# Recognizing a strand and helix on an acetolactate synthase regulatory domain

The surface covered by the binder consists of a β-strand, a neighbouring helix and the loop leading into that helix. It belongs to the acetolactate synthase 3 regulatory subunit domain protein from Sphingomonadales.

Target sequence: MRNAPDHARMFIEFAAAEGAMVRMLGLVERRGFIVHRAAMAEQPCGRRATLALTVEPRDESRSIDRLALQLGRLHGVGRVDHETALIREQAA

Starting design, a 69-residue minibinder: PPPPPPLPLDFSSSNVDVELLKRSPRWLKESVQVYRLMLRDSKPGSVRHEKIRAALEQLEAAYEEVRRQ

The two are predicted to dock like this:
């Protein structure tokens, strides 16, 4: 059996509109993920931004892949990427 | 290339880089709303809850300062 739920990093490209962060982070928490860190960077144009999240599922029933798909359906959200943080740091 | 250091929100820390956030008033406003959401979702009495509450106080003060200037 895999270890307890690991931290995952998510990278979300989105239109820099009011309320976007609240909607994205609200969805993440509603889907049973704990947000540990959030880091937001605006692109030079000011119209788009990237949100980098470090999240932890509350239990093994939470799917990061499904979360990413649901985030991508939010208005103004574009590309959503994610990766598992634990093993990748050691493999580096 | 990775973007410049983003506006970090660390929900395990009671400290916030208010100097950085004050340079981006719209993101500061969003950060206040995010912390209010995280506070509501955190377990009362937990270390996480207390850290978020302390950070939110700093953010609200910084936002009020920027708004009044």
């Amino acid at each position: 059996m895999r270890n307890a739920p690991d931290h995952a990093r998510m990278f979300i490209e989105f239109a820099a509109a009011e309320g976007a962060m609240v909607r994205m982070l609200g969805l993440v928490e509603r889907r049973g993920f704990i947000v540990h860190r959030a880091a937001m960077a605006e692109q030079p144009c000011g119209r788009r931004a990237t949100l980098a999240l470090t999240v932890e599922p509350r239990d093994e029933s939470r799917s990061i892949d499904r979360l990413a798909l649901q985030l991508g359906r939010l208005h103004g959200v574009g590309r959503v990427d994610h990766e598992t943080a634990l093993i990748r740091e050691q493999a580096a | 290339p990775p973007p410049p250091p983003p506006l970090p929100l660390d929900f395990s820390s009671s400290n916030v880089d208010v100097e950085l956030l004050k340079r981006s008033p719209r993101w500061l406003k969003e950060s206040v709303q995010v912390y209010r959401l995280m506070l509501r979702d955190s377990k009362p009495g937990s270390v996480r809850h207390e850290k978020i509450r302390a950070a939110l106080e700093q953010l609200e003060a910084a936002y009020e300062e920027v708004r009044r200037q």

The target's strand runs through V35, H36, R37, A38, A39 and M40 to E42. Its helix presents the nonpolar M21, V22 and L25, followed by the acidic E29, and the loop spans A16 to G19. The binder lays its own strand along the target's and sets its second helix across the rest.

All structures and binding outcomes here come from computation, not measurement. Each mutant is compared with the incumbent, the best design so far, and mutations always refer to the binder.

## 1. Leucine 9 and methionine 38

With L9→T and M38→H, the mutant ranks far worse. Binder L9 normally pairs its backbone with target A38, while M38 lies against target L25, E29 and V35. The mutant cannot be placed reliably, so its contacts are unknown. Making both sites more polar plausibly weakens their nonpolar packing.

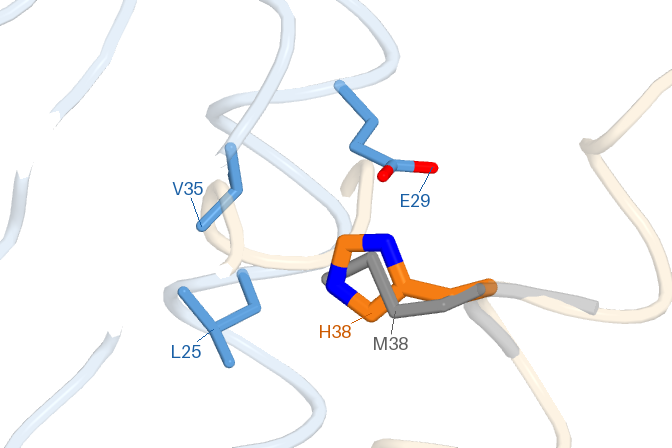
M38→H overlaid on the incumbent's pose, with the old side chain gray, the new one orange and target L25, E29 and V35 blue. Each close-up shows one of several predicted models, with close polar atoms joined by dashes; the text goes by what most predictions agree on, which may be fewer bonds.

## 2. Leucine 7 and aspartate 41

L7→F with D41→N is predicted to bind better. Like leucine, binder F7 rests on target M40 and hydrogen-bonds to its backbone. N41 still touches target E29, but without aspartate's negative charge. Relief of that repulsion may help, as may the larger nonpolar side chain at 7. Both mutations are carried forward.

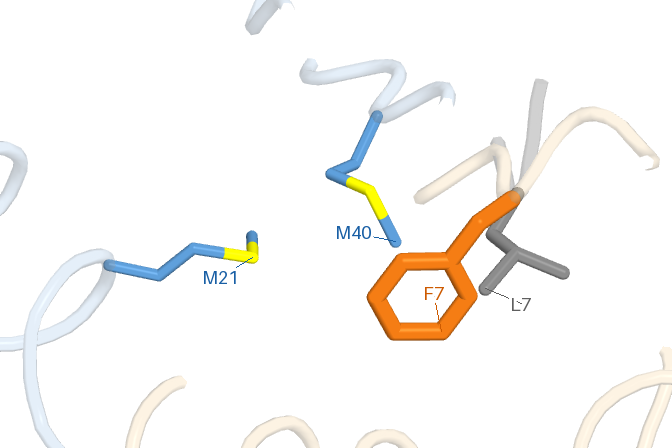
L7→F beside target M21 and M40.

## 3. Arginine 26 and valine 34

The combination of R26→N and V34→T underperforms in silico. Binder V34 sits against target M21, V22 and L25, whereas threonine retains only L25. A hydroxyl probably suits this oily patch less than a methyl does. Position 26 loses a faint touch on target A16, and binder F7 loses its hold on target M40.

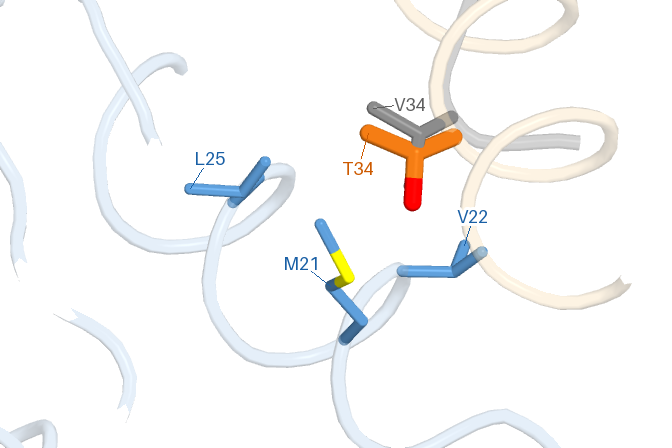
V34→T with target M21, V22 and L25.

## 4. Aspartate 10 and lysine 29

D10→S and K29→N make the modelled interface deteriorate sharply. Binder D10 lies against the positively charged target R37, but serine merely grazes A38. Asparagine gives up binder K29's salt bridge to target E18. Backbone bonds to target M40 and H36 also vanish, suggesting that these charges help hold the strands in alignment.

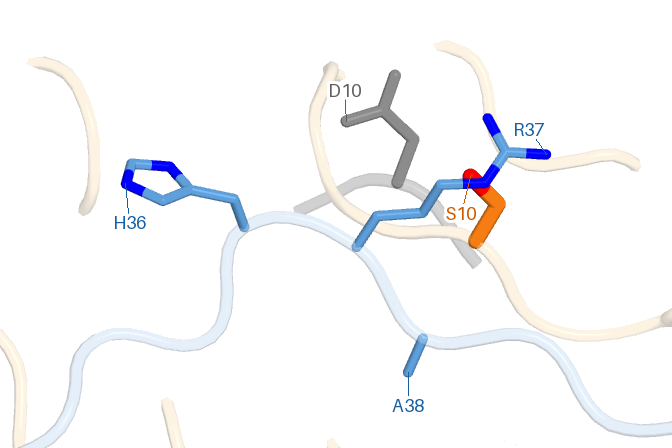
D10→S near target H36, R37 and A38.

## 5. Aspartate 10 and arginine 26

The mutant bearing D10→H and R26→I is expected to be a much weaker binder. It has no dependable docked structure to inspect. Binder R26 only brushes target A16 in the incumbent, so removing the acid beside target R37 is a plausible cause, though not an isolated one.

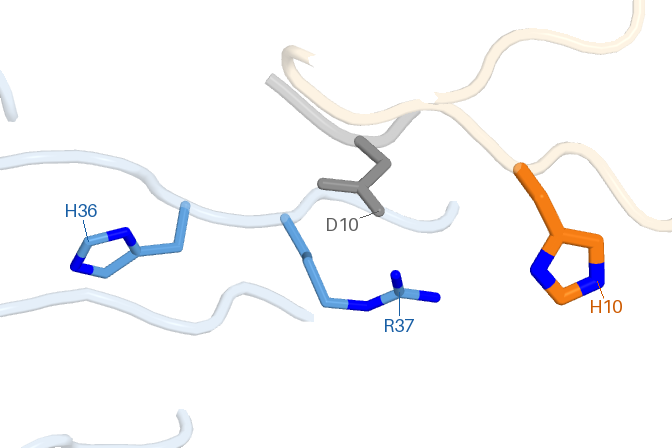
D10→H overlaid on the incumbent's pose, beside target H36 and R37.

## 6. Phenylalanine 7, phenylalanine 11 and tryptophan 27

Together, F7→W, F11→E and W27→N rank far worse. In the incumbent, binder F7 covers target M40, F11 covers V35 and H36, and W27 spans F14, M21, M40 and E42. The mutant's placement is uncertain, but exchanging two rings for polar groups probably sacrifices much buried surface.

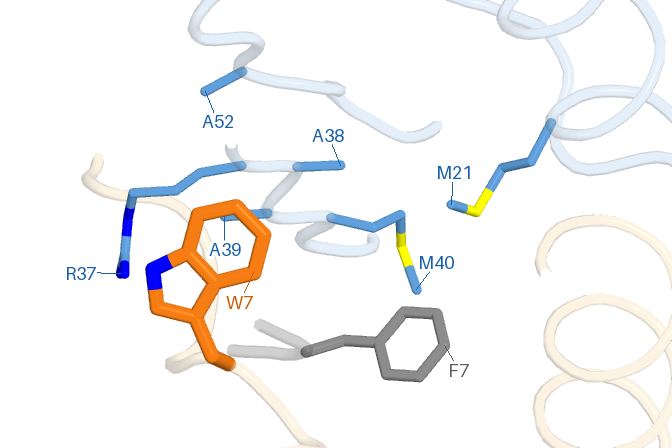
F7→W overlaid on the incumbent's pose, near target M21, A38, A39 and M40.

## 7. Aspartate 10 and valine 34

Predicted binding is much worse with D10→F and V34→A. Binder F10 leaves target R37 for A38 and A39, taking over the backbone bond that L9 made to A38. The strand thus appears to slip out of register. Meanwhile, alanine scarcely reaches target M21, V22 and L25, which valine covered.

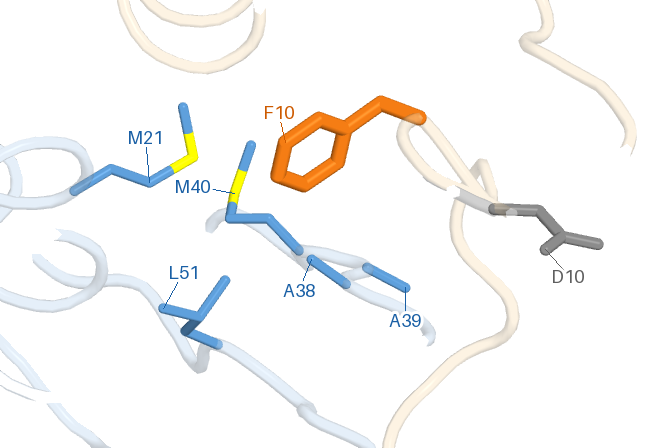
D10→F with the old binder overlaid on the new pose, near target A38, A39 and M40.

## 8. Phenylalanine 11 and glutamate 30

F11→Q plus E30→W underperforms badly in silico. Binder E30 hydrogen-bonds to the target backbone from G19 to V22, where the helix begins and amide groups lack helical partners. Tryptophan cannot accept such bonds and instead lies against target F14, A16, M21 and M40. Q11 lets go of target V35 and H36, and the binder moves, losing strand pairing.

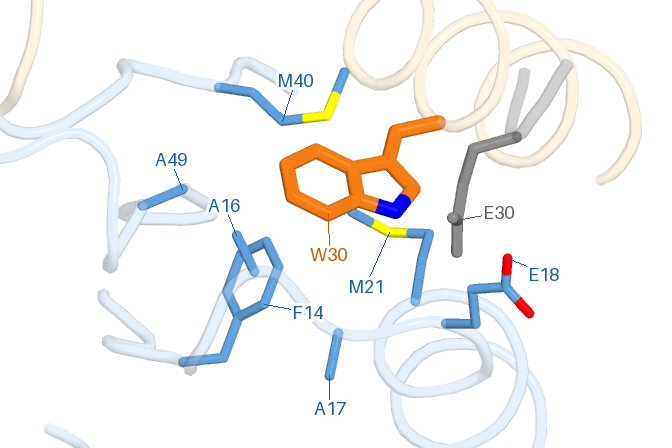
E30→W among target F14, A16, M21 and M40.

## 9. Leucine 9, serine 12 and glutamate 30

The modelled interface improves with L9→F, S12→D and E30→Q. Binder F9 keeps the backbone bond to target A38 and adds packing against A38 and M21, bridging strand and helix. D12 hydrogen-bonds to target H36, which serine hardly reached. Q30 remains a backbone partner, now for target A17 and M21. Their separate contributions are unresolved, and all three join the incumbent.

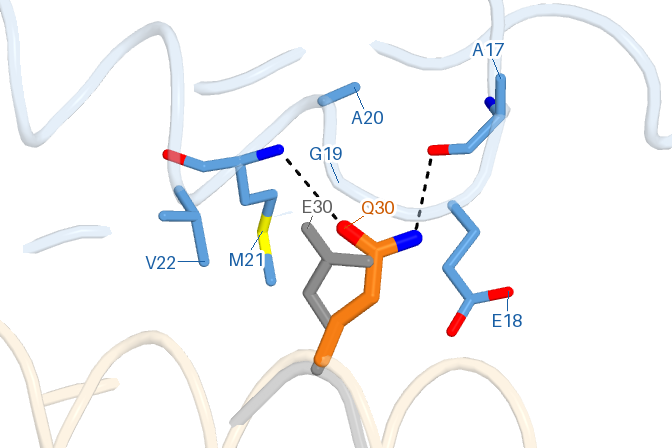
E30→Q beside the target segment from A17 to V22.

## 10. Proline 4 and phenylalanine 9

P4→G with F9→W ranks worse. Binder W9 preserves phenylalanine's contacts and extends to target A39 and M40, while position 4 loses only a glancing contact with target E42. These contacts do not explain the decline. The larger ring may fit awkwardly, or glycine may loosen the chain.

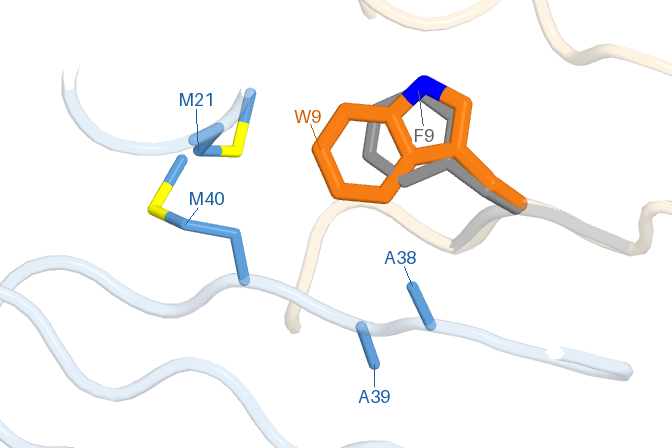
F9→W against target M21, A38, A39 and M40.

## 11. Proline 8 and valine 34

A far weaker binder is expected from P8→Y and V34→R. Binder P8 only skims target A38 and A39, whereas V34 nestles against M21, V22 and L25. No trustworthy arrangement emerges for the mutant, but burying a long, charged arginine in that patch is likely to be costly.

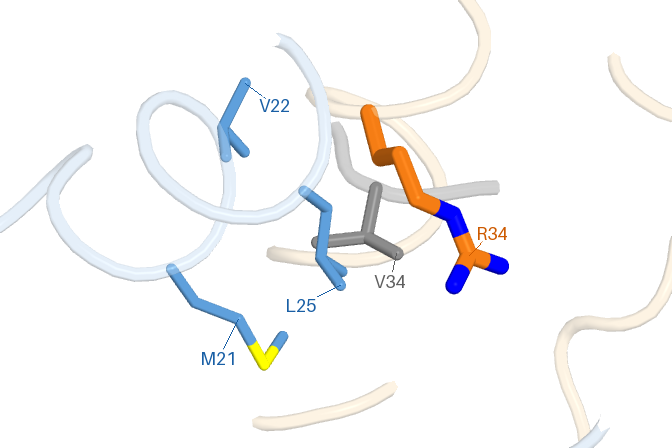
V34→R beside target M21, V22 and L25.

## 12. Aspartate 12 and arginine 26

D12→S and R26→Y are predicted to bind much worse. Restoring serine removes the hydrogen bond to target H36. In this incumbent, binder R26 forms a salt bridge with target E42 and bonds to the backbone of G46. Tyrosine trades these for a backbone bond to target E18, apparently too little compensation.

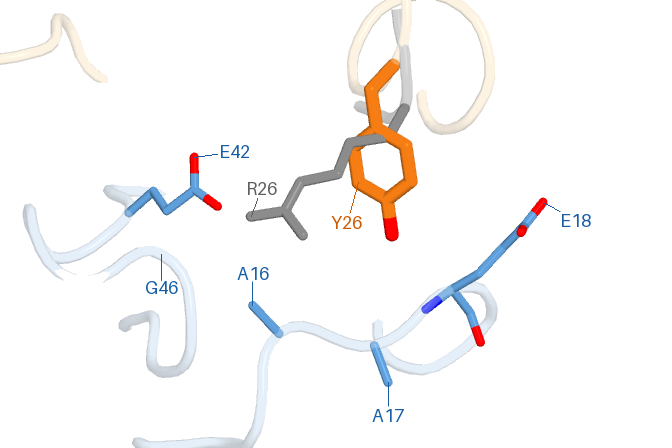
R26→Y with target E18, E42 and G46.

## 13. Phenylalanines 7, 9 and 11

With F7→Y, F9→H and F11→R, the modelled interface deteriorates severely. The backbone bonds from these positions to target M40, A38 and H36 disappear as the binder repositions. Y7 now meets the target's own F11, H9 grazes target R9, and R11 finds no lasting partner. Strand pairing seems to depend on nonpolar side chains as well as backbone.

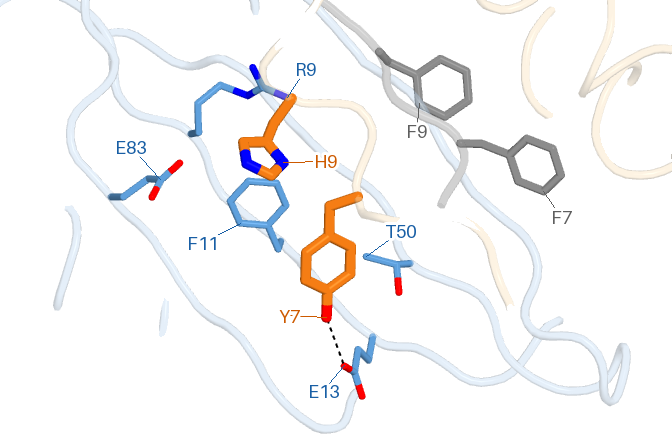
F9→H and F7→Y near target R9 and F11, with the old binder overlaid on the new pose.

## 14. Tryptophan 27 and glutamine 30

The pairing of W27→L with Q30→W ranks far worse. Binder W30 takes over W27's contacts with target F14, A16, M21 and M40, leaving L27 against M40 and E42. Glutamine's backbone bonds are lost, the binder is displaced, and its F7 unpairs from target M40. Supplying the ring from another helical turn may pull the binder out of position.

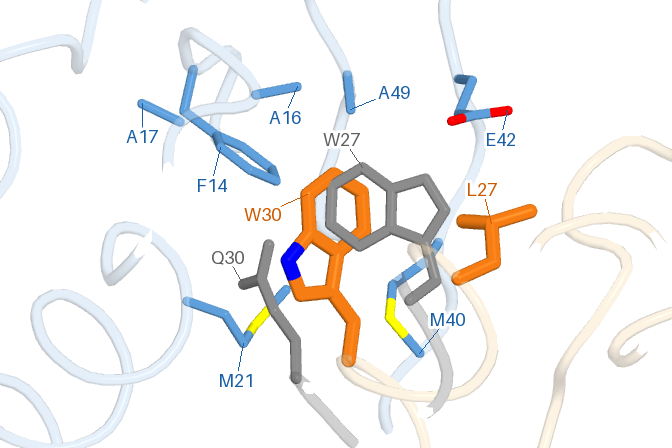
Q30→W and W27→L near target F14, A16, M21, M40 and E42.

## 15. Phenylalanine 7 and arginine 26

F7→H with R26→S underperforms by a wide margin in silico. Binder H7 still touches target M40 but loses the backbone bond, and pairing with target A38 and H36 also fails. Serine lacks arginine's reach and charge, and abandons target E42 and G46. Either change could be responsible.

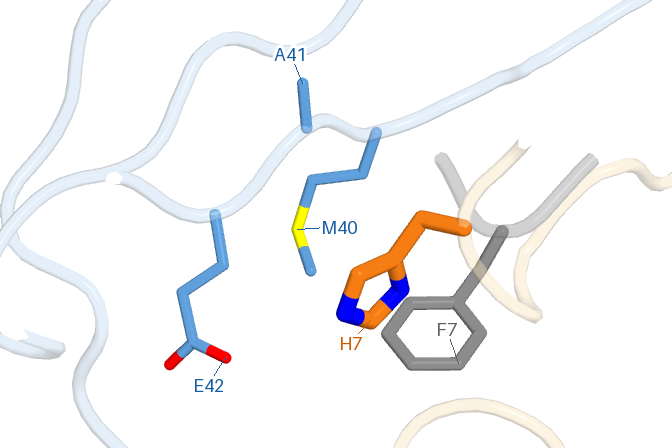
F7→H beside target M40, A41 and E42.

## 16. Proline 8 and methionine 38

P8→I and M38→F are predicted to bind better. Binder I8 rests against target R37 and A39, where proline barely met the strand, and isoleucine generally suits β-structure. F38 retains methionine's partners, target L25, E29 and V35, with a more rigid surface. Both mutations are kept, although binder R48 loses its salt bridge to target E29.

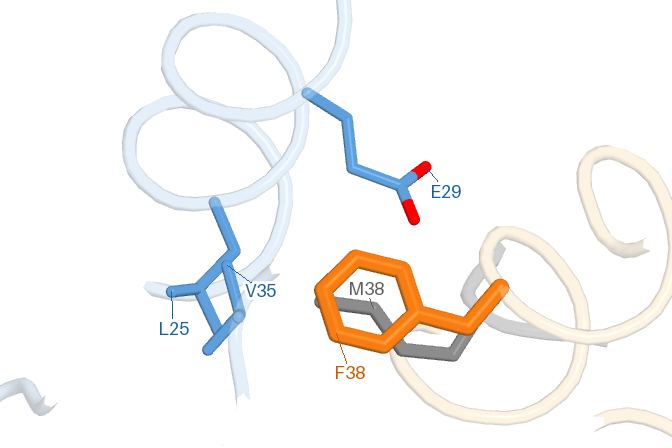
M38→F against target L25, E29 and V35.

## What this target wants from a binder

The best design overall carries L7→F, P8→I, L9→F, S12→D, E30→Q, M38→F and D41→N. It ranks far better than the start, and its interface is predicted with confidence.

Final sequence: PPPPPPFIFDFDSSNVDVELLKRSPRWLKQSVQVYRLFLRNSKPGSVRHEKIRAALEQLEAAYEEVRRQ

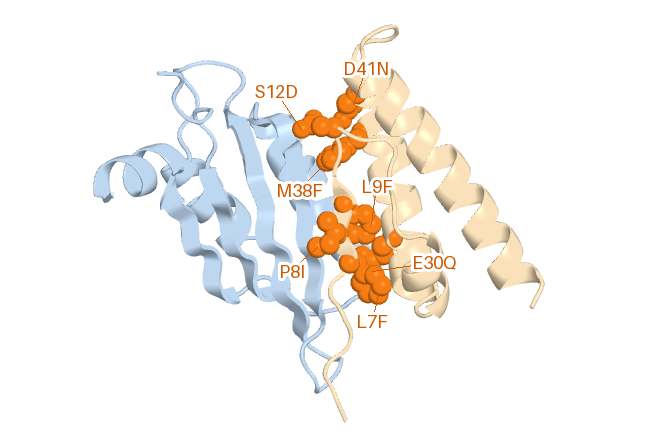
The final complex, with the target pale blue, the binder pale orange and side chains that differ from the start as orange spheres.

Every mutant combines mutations, so preferences at single positions are inferences.

The predictions favor a binder strand paired with target M40, A38 and H36 through phenylalanines at 7, 9 and 11, with isoleucine at 8 lying over target R37 and A39. Aspartate is favored at 10, although it has no steady contact in the final model, and at 12, beside target H36.

On the binder helix, they favor tryptophan at 27 over target F14, M21 and M40, valine at 34 against M21, V22 and L25, and a sizeable nonpolar residue at 38. Position 30 suits glutamine or glutamate, which can bond to the backbone where the target helix begins. At the rim, binder R26 and K29 complement target E42 and E18, while neutral N41 hydrogen-bonds to target E29.

The predictions disfavor polar or charged replacements at 7, 9, 11, 27, 34 and 38, a smaller residue at 34, tryptophan at 7, 9 or 30, and removal of the charges at 10 and 26. Above all, they argue against gaining side-chain contacts at the expense of strand pairing.